Mutating a minibinder against a bacterial acyl-CoA transferase

The target is a bacterial acyl-CoA transferase, or possibly one domain of it: MWLPIRKHPQPVVVARHSRFNQILLGILLSFSSWLWAETNPHHIALIYAHTPEELSRILDQAEAWADARQSYPEQAIALVLHGNEANAFVKHNYQMYRALVDKAAKLDAFNVVDIKICETWMGINRIRRDQLPAFVDTVPFGPAEEERLIESGYQQF

The binder starts from this sequence: SLEEERRFMRRLKKEVQAEAKAIDAEAKELAGGDPELQRRLYREFNLPLIAVFERAVDAFRASQQ

The predicted pose of the binder on its target:
């Protein structure tokens, strides 16, 4: 009388552990994505001296950040201009500030910076929108826009 | 004119950003999870795009003389 000497391996335990491991790994990868997203905050670059020279240094720093990153930024660095630094973007001053303006245009086009100019500043200085480059946006009151962004979670660049 | 400049810059920016996003996605795919290779590929693919942007802006300014 010939009976089977061996039974098939007991894969239930192995399959159960493998299935649980795959589920746990999938969950951990999902949480890692959420943690990664939470650690990449929006940034704002604050201007204190309100000079074209300070603005130029900030743009140089943003360029260096983008060069080190070597990937498409999902969020641009916010930059709100509401003092004398905004004069660098007035078209009749272009010859003096050509390098600054051209760098800003490039950084805007590649989503490195997002530049907003204060309409209140424009009104005080009699600057019309058509005297500013096409790539900048405007906001009604620059200080309030800065406060809004900071309160929404933007961190200093 | 200002309206011509606005249309040109908005269109150029839209096209550049779409291509830079596509380059980012392609670099990610080709790198196969290697972050250093991904950064190198993005840089190499993006250099010609930066040059195209700069030439387009220069050409537009020359035409507006």

All structures and binding outcomes here are computed predictions, with no experimental measurement behind them.

The first step is Y42->F, in the binder's second helix, where the tyrosine rests against Q70, S71 and Y72 in a target loop. Carrying Y42->F, the modelled complex appears more stable than the starting design, and this variant becomes the running best. F42 keeps those neighbors and adds the target's R69, although a few contacts elsewhere along the loop are lost. The ring seems to be what matters, and without its hydroxyl it may settle more easily against the loop.

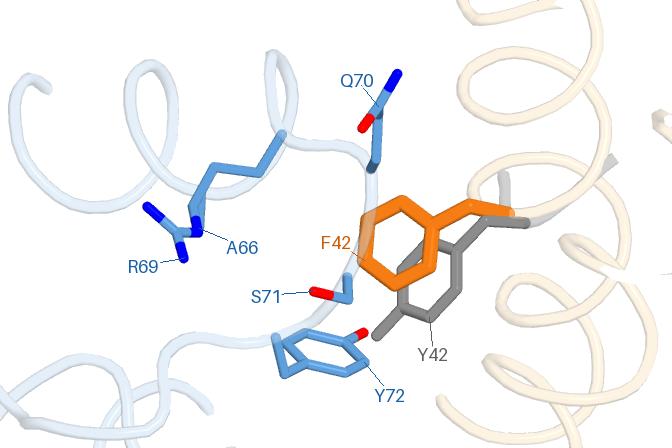
Y42->F beside target residues R69 to Y72, with the earlier binder laid onto the new pose, the old side chain in gray, the new one in orange and the target in blue. In every panel, a dashed line is a polar contact in that particular model; a bond that most other predictions lack is treated as absent in the text.

The next step combines R6->L, P35->L and F53->G. In the first helix, R6 touches the target's A134 and lies near the like charge of its R129. In the second, P35 makes a backbone hydrogen bond to the target's Q70, and F53 nestles among its A105, K106, A109 and F110. The predicted effect is that binding gets much weaker. No reliable pose emerges. Glycine removes a large hydrophobic side chain and tends to loosen helices, making F53->G a suspect, but the mutations cannot be separated.

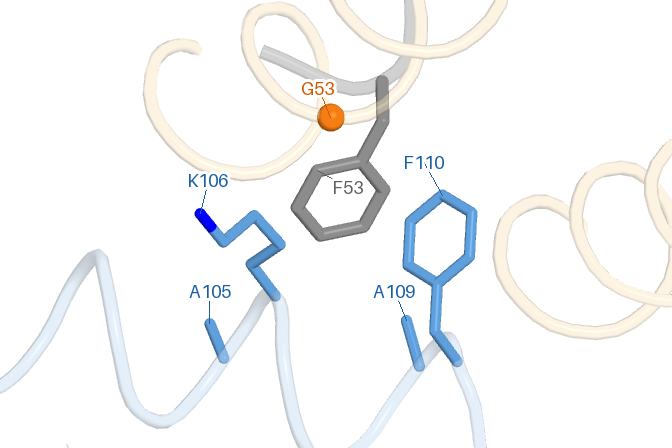
F53->G with target residues A105, K106, A109 and F110, overlaid on the earlier design's pose.

R61->K alters a second-helix arginine that lies against the target's Y94, hydrogen bonds to it and forms a salt bridge with its D102. Predicted binding deteriorates versus the running best. Lysine retains the polar links but no longer packs against Y94, and the binder's E5 loses hold of the target's A134. Charge alone seems insufficient, and arginine's longer reach and flat tip may fit better.

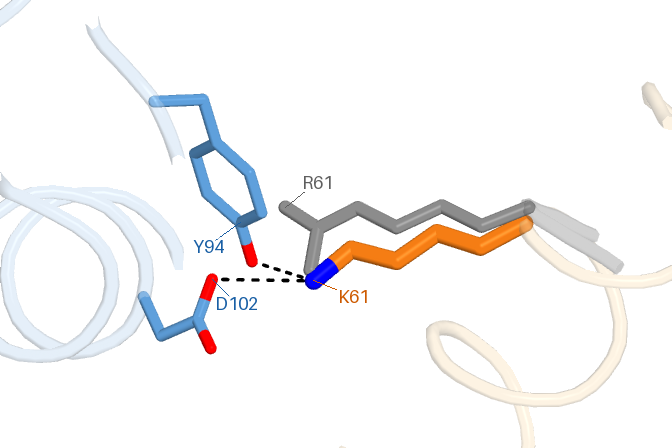
R61->K with the target's Y94 and D102.

E26->A and N46->S come together. E26, in the first helix, only grazes the target's R6 and H8, while N46, in the second, leans on its Y72. The pair is predicted to boost affinity and is carried forward. A26 has no lasting target contact, S46 hydrogen bonds to Y72, and the binder's I23 now meets that ring too. A closer fit around Y72 could explain the gain, as could alanine's preference for helices.

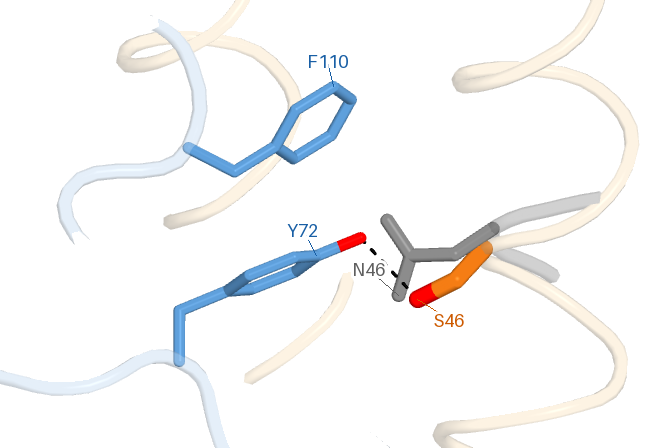
N46->S with the target's Y72 and F110.

R6->M revisits the arginine that touches the target's A134 and sits near its R129. With this mutation, the modelled complex appears about as stable as the running best, which stays unchanged. Methionine keeps the A134 contact and removes the meeting of positive charges, so that repulsion probably costs little.

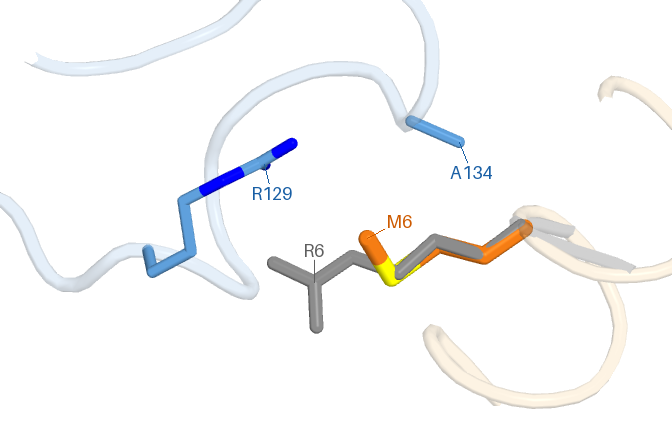
R6->M with the target's R129 and A134, the earlier binder laid onto the new pose.

R39->H, F42->S and L49->Y all fall in the second helix. R39 contacts the target's A68 and Q70, F42 covers its loop from R69 to Y72, and L49 meets its F110. Their predicted effect is far weaker binding, and the model cannot place the binder with confidence. Serine lacks the surface to cover the loop and tyrosine may crowd F110, though no single mutation can be blamed.

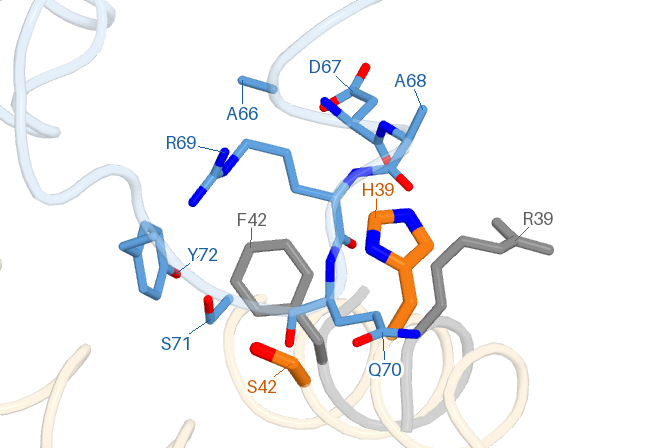
R39->H and F42->S with target residues A66 to Y72, overlaid on the earlier design's pose.

Q17->N shortens a first-helix side chain that hydrogen bonds to the backbone of the target's A109, and F53->L replaces the ring beside its A105, K106, A109 and F110. Computed binding deteriorates sharply, leaving no dependable pose. Asparagine may fall short of the backbone, leucine may underfill the ring's place, or both.

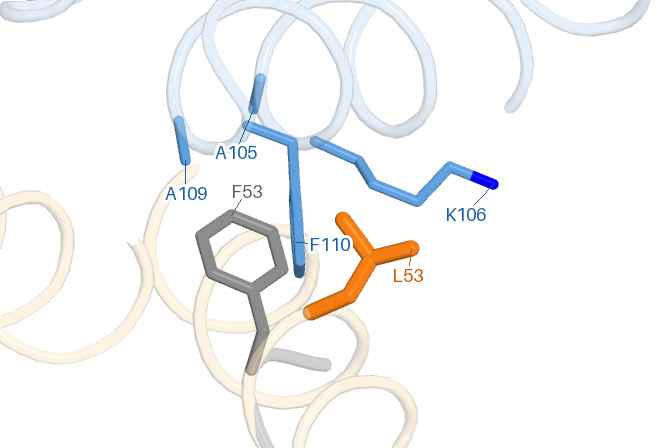
F53->L with the target's A105, K106, A109 and F110, overlaid on the earlier design's pose.

V16->Y and D24->L both change the first helix. V16 touches the target's F110, while D24 touches its S71 and hydrogen bonds to the backbone of its Y72. These mutations are expected to compromise affinity severely. No trustworthy pose is found, but leucine's side chain cannot make that hydrogen bond, and tyrosine may be too bulky for valine's space.

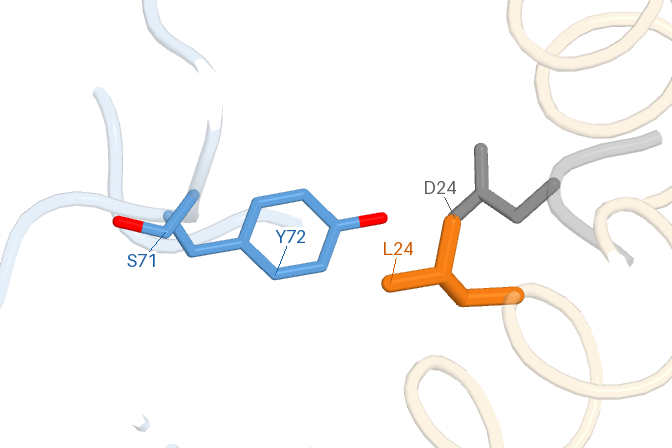
D24->L with the target's S71 and Y72.

The following step joins K13->N, D24->S and F42->V. K13, in the first helix, lies along the target's D108 and A109 and forms a salt bridge with D108, while D24 and F42 hold the target's Y72 loop. Carrying all three, the modelled complex appears far less stable than the running best. S24 preserves the aspartate's contacts, but N13 trades the salt bridge for a hydrogen bond, and V42 reaches only Y72. The lost charge pair and reduced loop coverage are plausible causes.

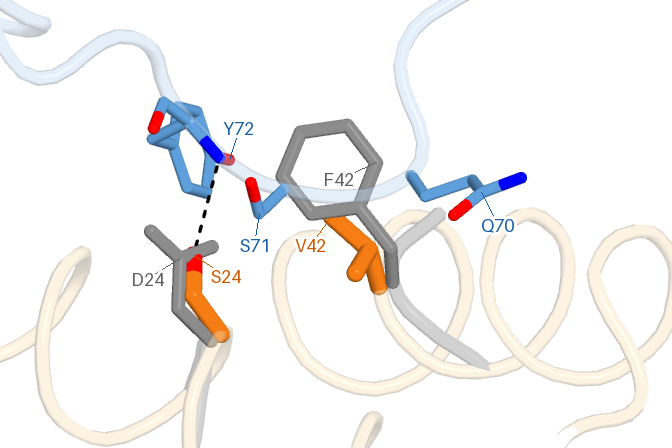
F42->V and D24->S with the target's Q70, S71 and Y72, the earlier binder laid onto the new pose.

K13->R, D24->E and R61->M act on the residues that hold the target's D108, its Y72 backbone, and its Y94 and D102, respectively. The expected effect is that binding gets much weaker. R13 and E24 keep the salt bridge and backbone bond, but M61 leaves its partners for the target's A105 and F135. The pose shifts, and the binder's E5 loses its salt bridge to the target's K91. Losing the polar anchor at 61 may drive this, although the longer side chains could also displace the binder.

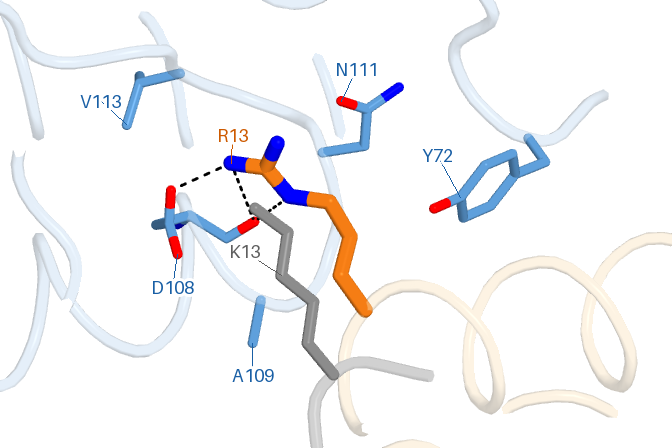
K13->R with the target's Y72, D108, A109 and N111.

L2->F enlarges a residue at the start of the first helix that touches the target's R129, D130 and A134. Predicted binding improves, making this the running best. F2 has the same neighbors, and the binder's M9 gains contact with the target's F135. The broader ring probably covers this patch more fully, including the nonpolar stems of its charged side chains.

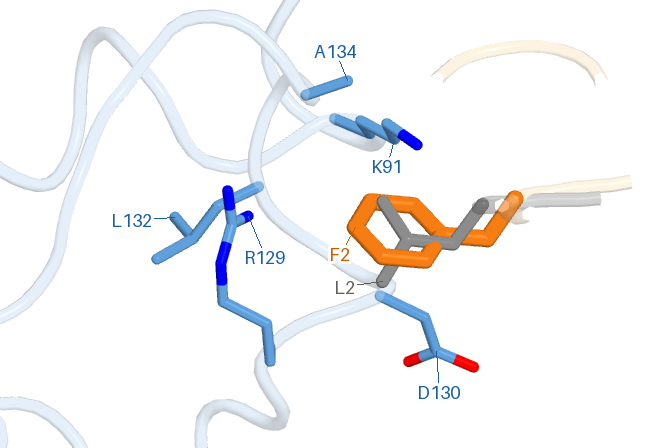
L2->F with the target's K91, R129, D130, L132 and A134.

V16->I, I23->V and F53->N are tried together. V16 touches the target's F110, I23 its Y72, and F53 its A105, K106, A109 and F110. The combination is predicted to compromise affinity. I16 and V23 keep their partners, whereas N53 retains only F110. A small polar group likely suits this largely nonpolar surface poorly, though the other mutations may contribute.

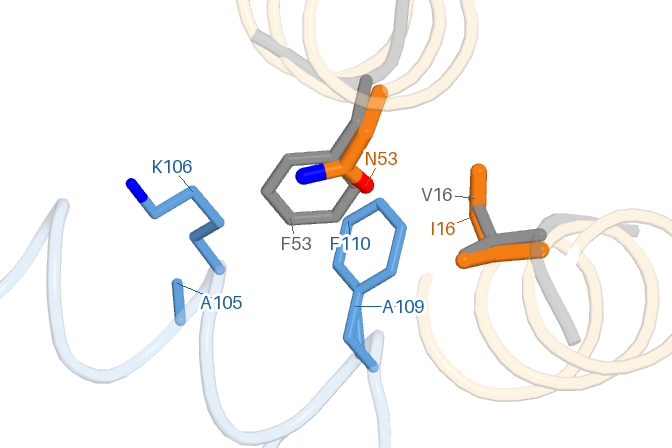
F53->N and V16->I with the target's A105, K106, A109 and F110.

F2->A removes the ring from the target's R129, D130 and A134, while E54->D shortens a second-helix residue that just brushes its K106. With both, the modelled complex appears less stable than the running best. D54 gains a salt bridge to K106, but A2 touches only D130. The new charge pair apparently fails to make up for the lost packing.

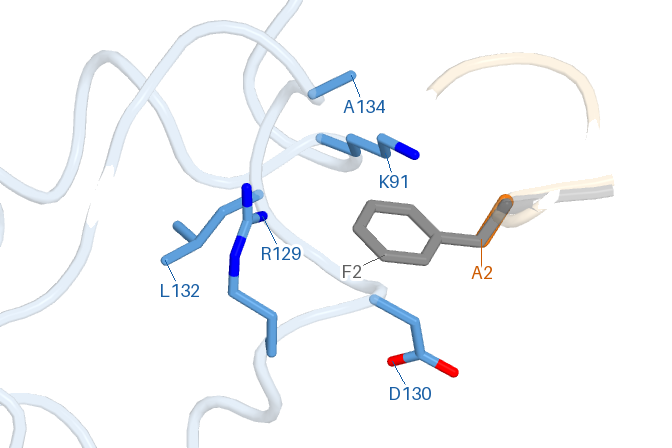
F2->A with the target's K91, R129, D130, L132 and A134.

Next come R6->S, S46->N and E54->F. R6 rests on the target's A134, S46 hydrogen bonds to its Y72, and E54 hardly reaches its K106. The predicted effect is stronger binding, and all three are carried forward. S6 makes only glancing contact with A134, the restored N46 both bonds to and rests on Y72, and F54 lies against the target's D102 and K106. The binder's I50 also reaches K106, and its R43 bonds to the backbone of the target's D67. Broader packing along the second helix may be responsible, but the credit cannot be divided.

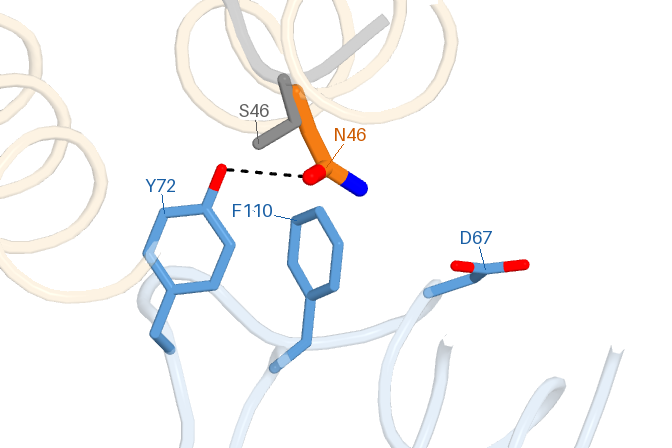
S46->N with the target's D67, Y72 and F110.

K13->N, on its own, replaces the lysine that touches the target's D108 and A109 and pairs with D108's charge. Predicted binding deteriorates greatly versus the running best. N13 hydrogen bonds to D108 and the backbone of the target's A105, yet the pose shifts, rearranging the contacts of the binder's F2 and parting its E5 from the target's K91. Neutral hydrogen bonds seem a poor substitute for a long, positive side chain here.

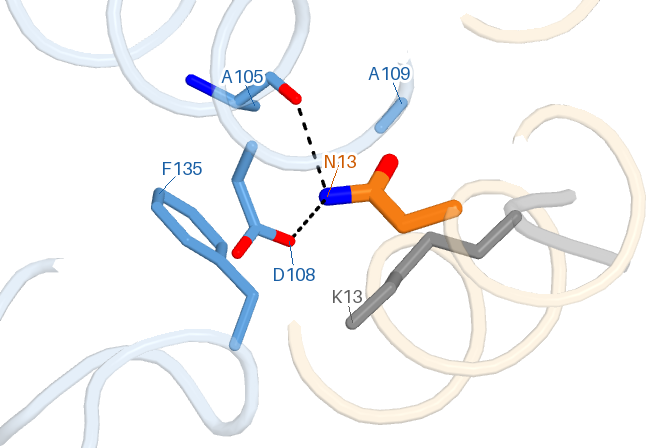
K13->N with the target's A105, D108, A109 and F135.

F53->L, also alone, swaps the ring among the target's A105, K106, A109 and F110 for a branched chain. The mutation is expected to compromise affinity drastically, and no convincing pose remains. Since leucine is also hydrophobic, the site probably needs phenylalanine's size and flat shape. This mutation could by itself account for the earlier result with Q17->N.

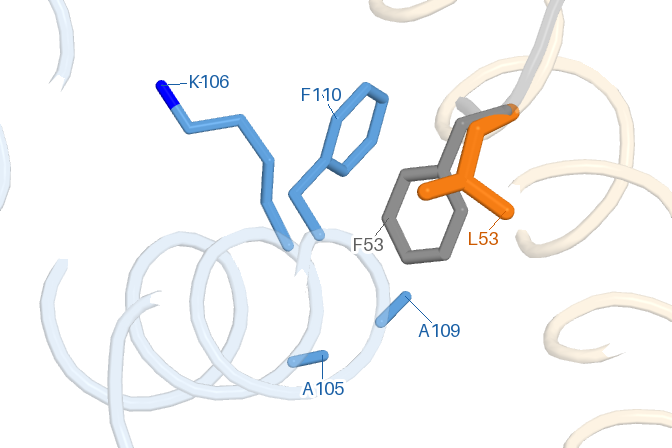
F53->L with target residues A105, K106, A109 and F110, overlaid on the earlier design's pose.

D24->E and R39->A both concern the target's Y72 loop, where D24 touches S71 and Y72 and bonds to the Y72 backbone, and R39 lies against Q70. Carrying the pair, the complex is predicted to be far less stable, and its pose is uncertain. Glutamate kept the backbone bond in an earlier variant that also fared badly, so its extra length remains a suspect alongside the lost arginine contact.

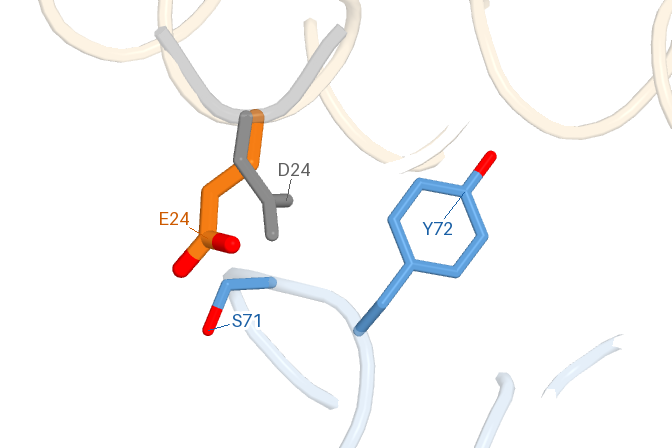
D24->E with the target's S71 and Y72, overlaid on the earlier design's pose.

F2->K, A20->V and R61->Q touch separate sites. F2 covers the target's R129, D130 and A134, A20 sits against its Y72, and R61 holds its Y94 and D102. Their expected effect is much weaker binding, with no well-defined pose. Lysine brings a positive charge near R129, valine may crowd Y72, and glutamine cannot form a salt bridge, so any of them could matter.

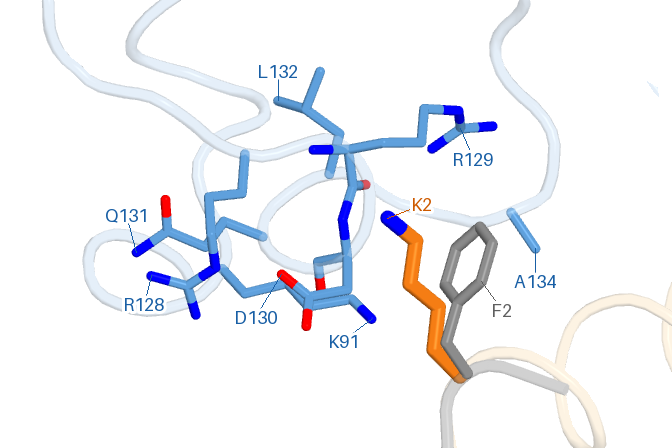
F2->K with the target's K91, R129, D130 and A134, overlaid on the earlier design's pose.

F2->Y, L49->F and F53->L alter the ring on the target's R129, D130 and A134, the leucine on its F110, and the ring among its A105, K106, A109 and F110. Computed binding deteriorates steeply, again without a reliable pose. F53->L did this unaided, so little can be inferred about the other two mutations.

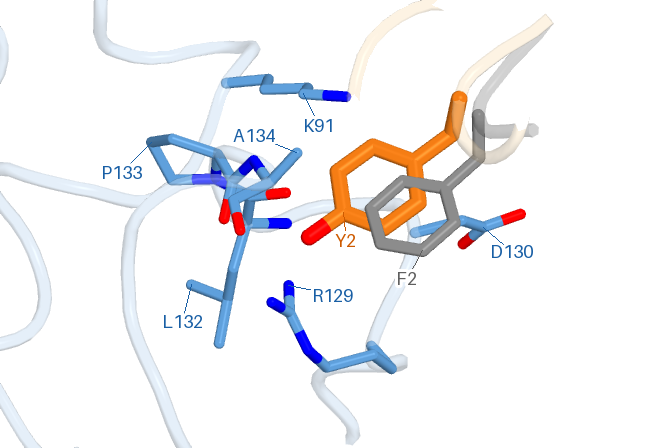
F2->Y with the target's K91, R129, D130 and A134, overlaid on the earlier design's pose.

The overall best design carries L2->F, R6->S, E26->A, Y42->F and E54->F, with position 46 back at asparagine. It has a confidently modelled interface and is predicted to bind far better than the starting design.

Its sequence is: SFEEESRFMRRLKKEVQAEAKAIDAAAKELAGGDPELQRRLFREFNLPLIAVFFRAVDAFRASQQ

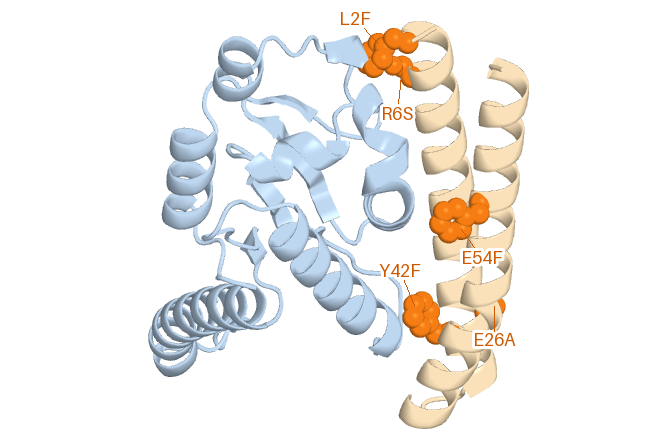
The whole final complex, with the target in pale blue, the binder in pale orange and side chains that differ from the start as orange spheres.

For this target, the predictions favor phenylalanine at three binder positions: 53 against the target's A105, K106, A109 and F110, 42 along its loop from R69 to Y72, and 2 over its R129, D130 and A134. They also favor lysine at 13 for the target's D108 and arginine at 61 for its Y94 and D102. Single mutations support each of these choices.

Less certain, because they were changed only in combination, are F54 against the target's D102 and K106, aspartate at 24 for its Y72 backbone, and modest nonpolar side chains at 16 and 49 beside its F110 and at 20 and 23 beside its Y72. Binder position 6 appears tolerant, and 46 accommodates either serine or asparagine. The predictions argue against shrinking the rings or removing the positive charges at 13 and 61, and even conservative swaps such as F53->L and R61->K are expected to weaken binding.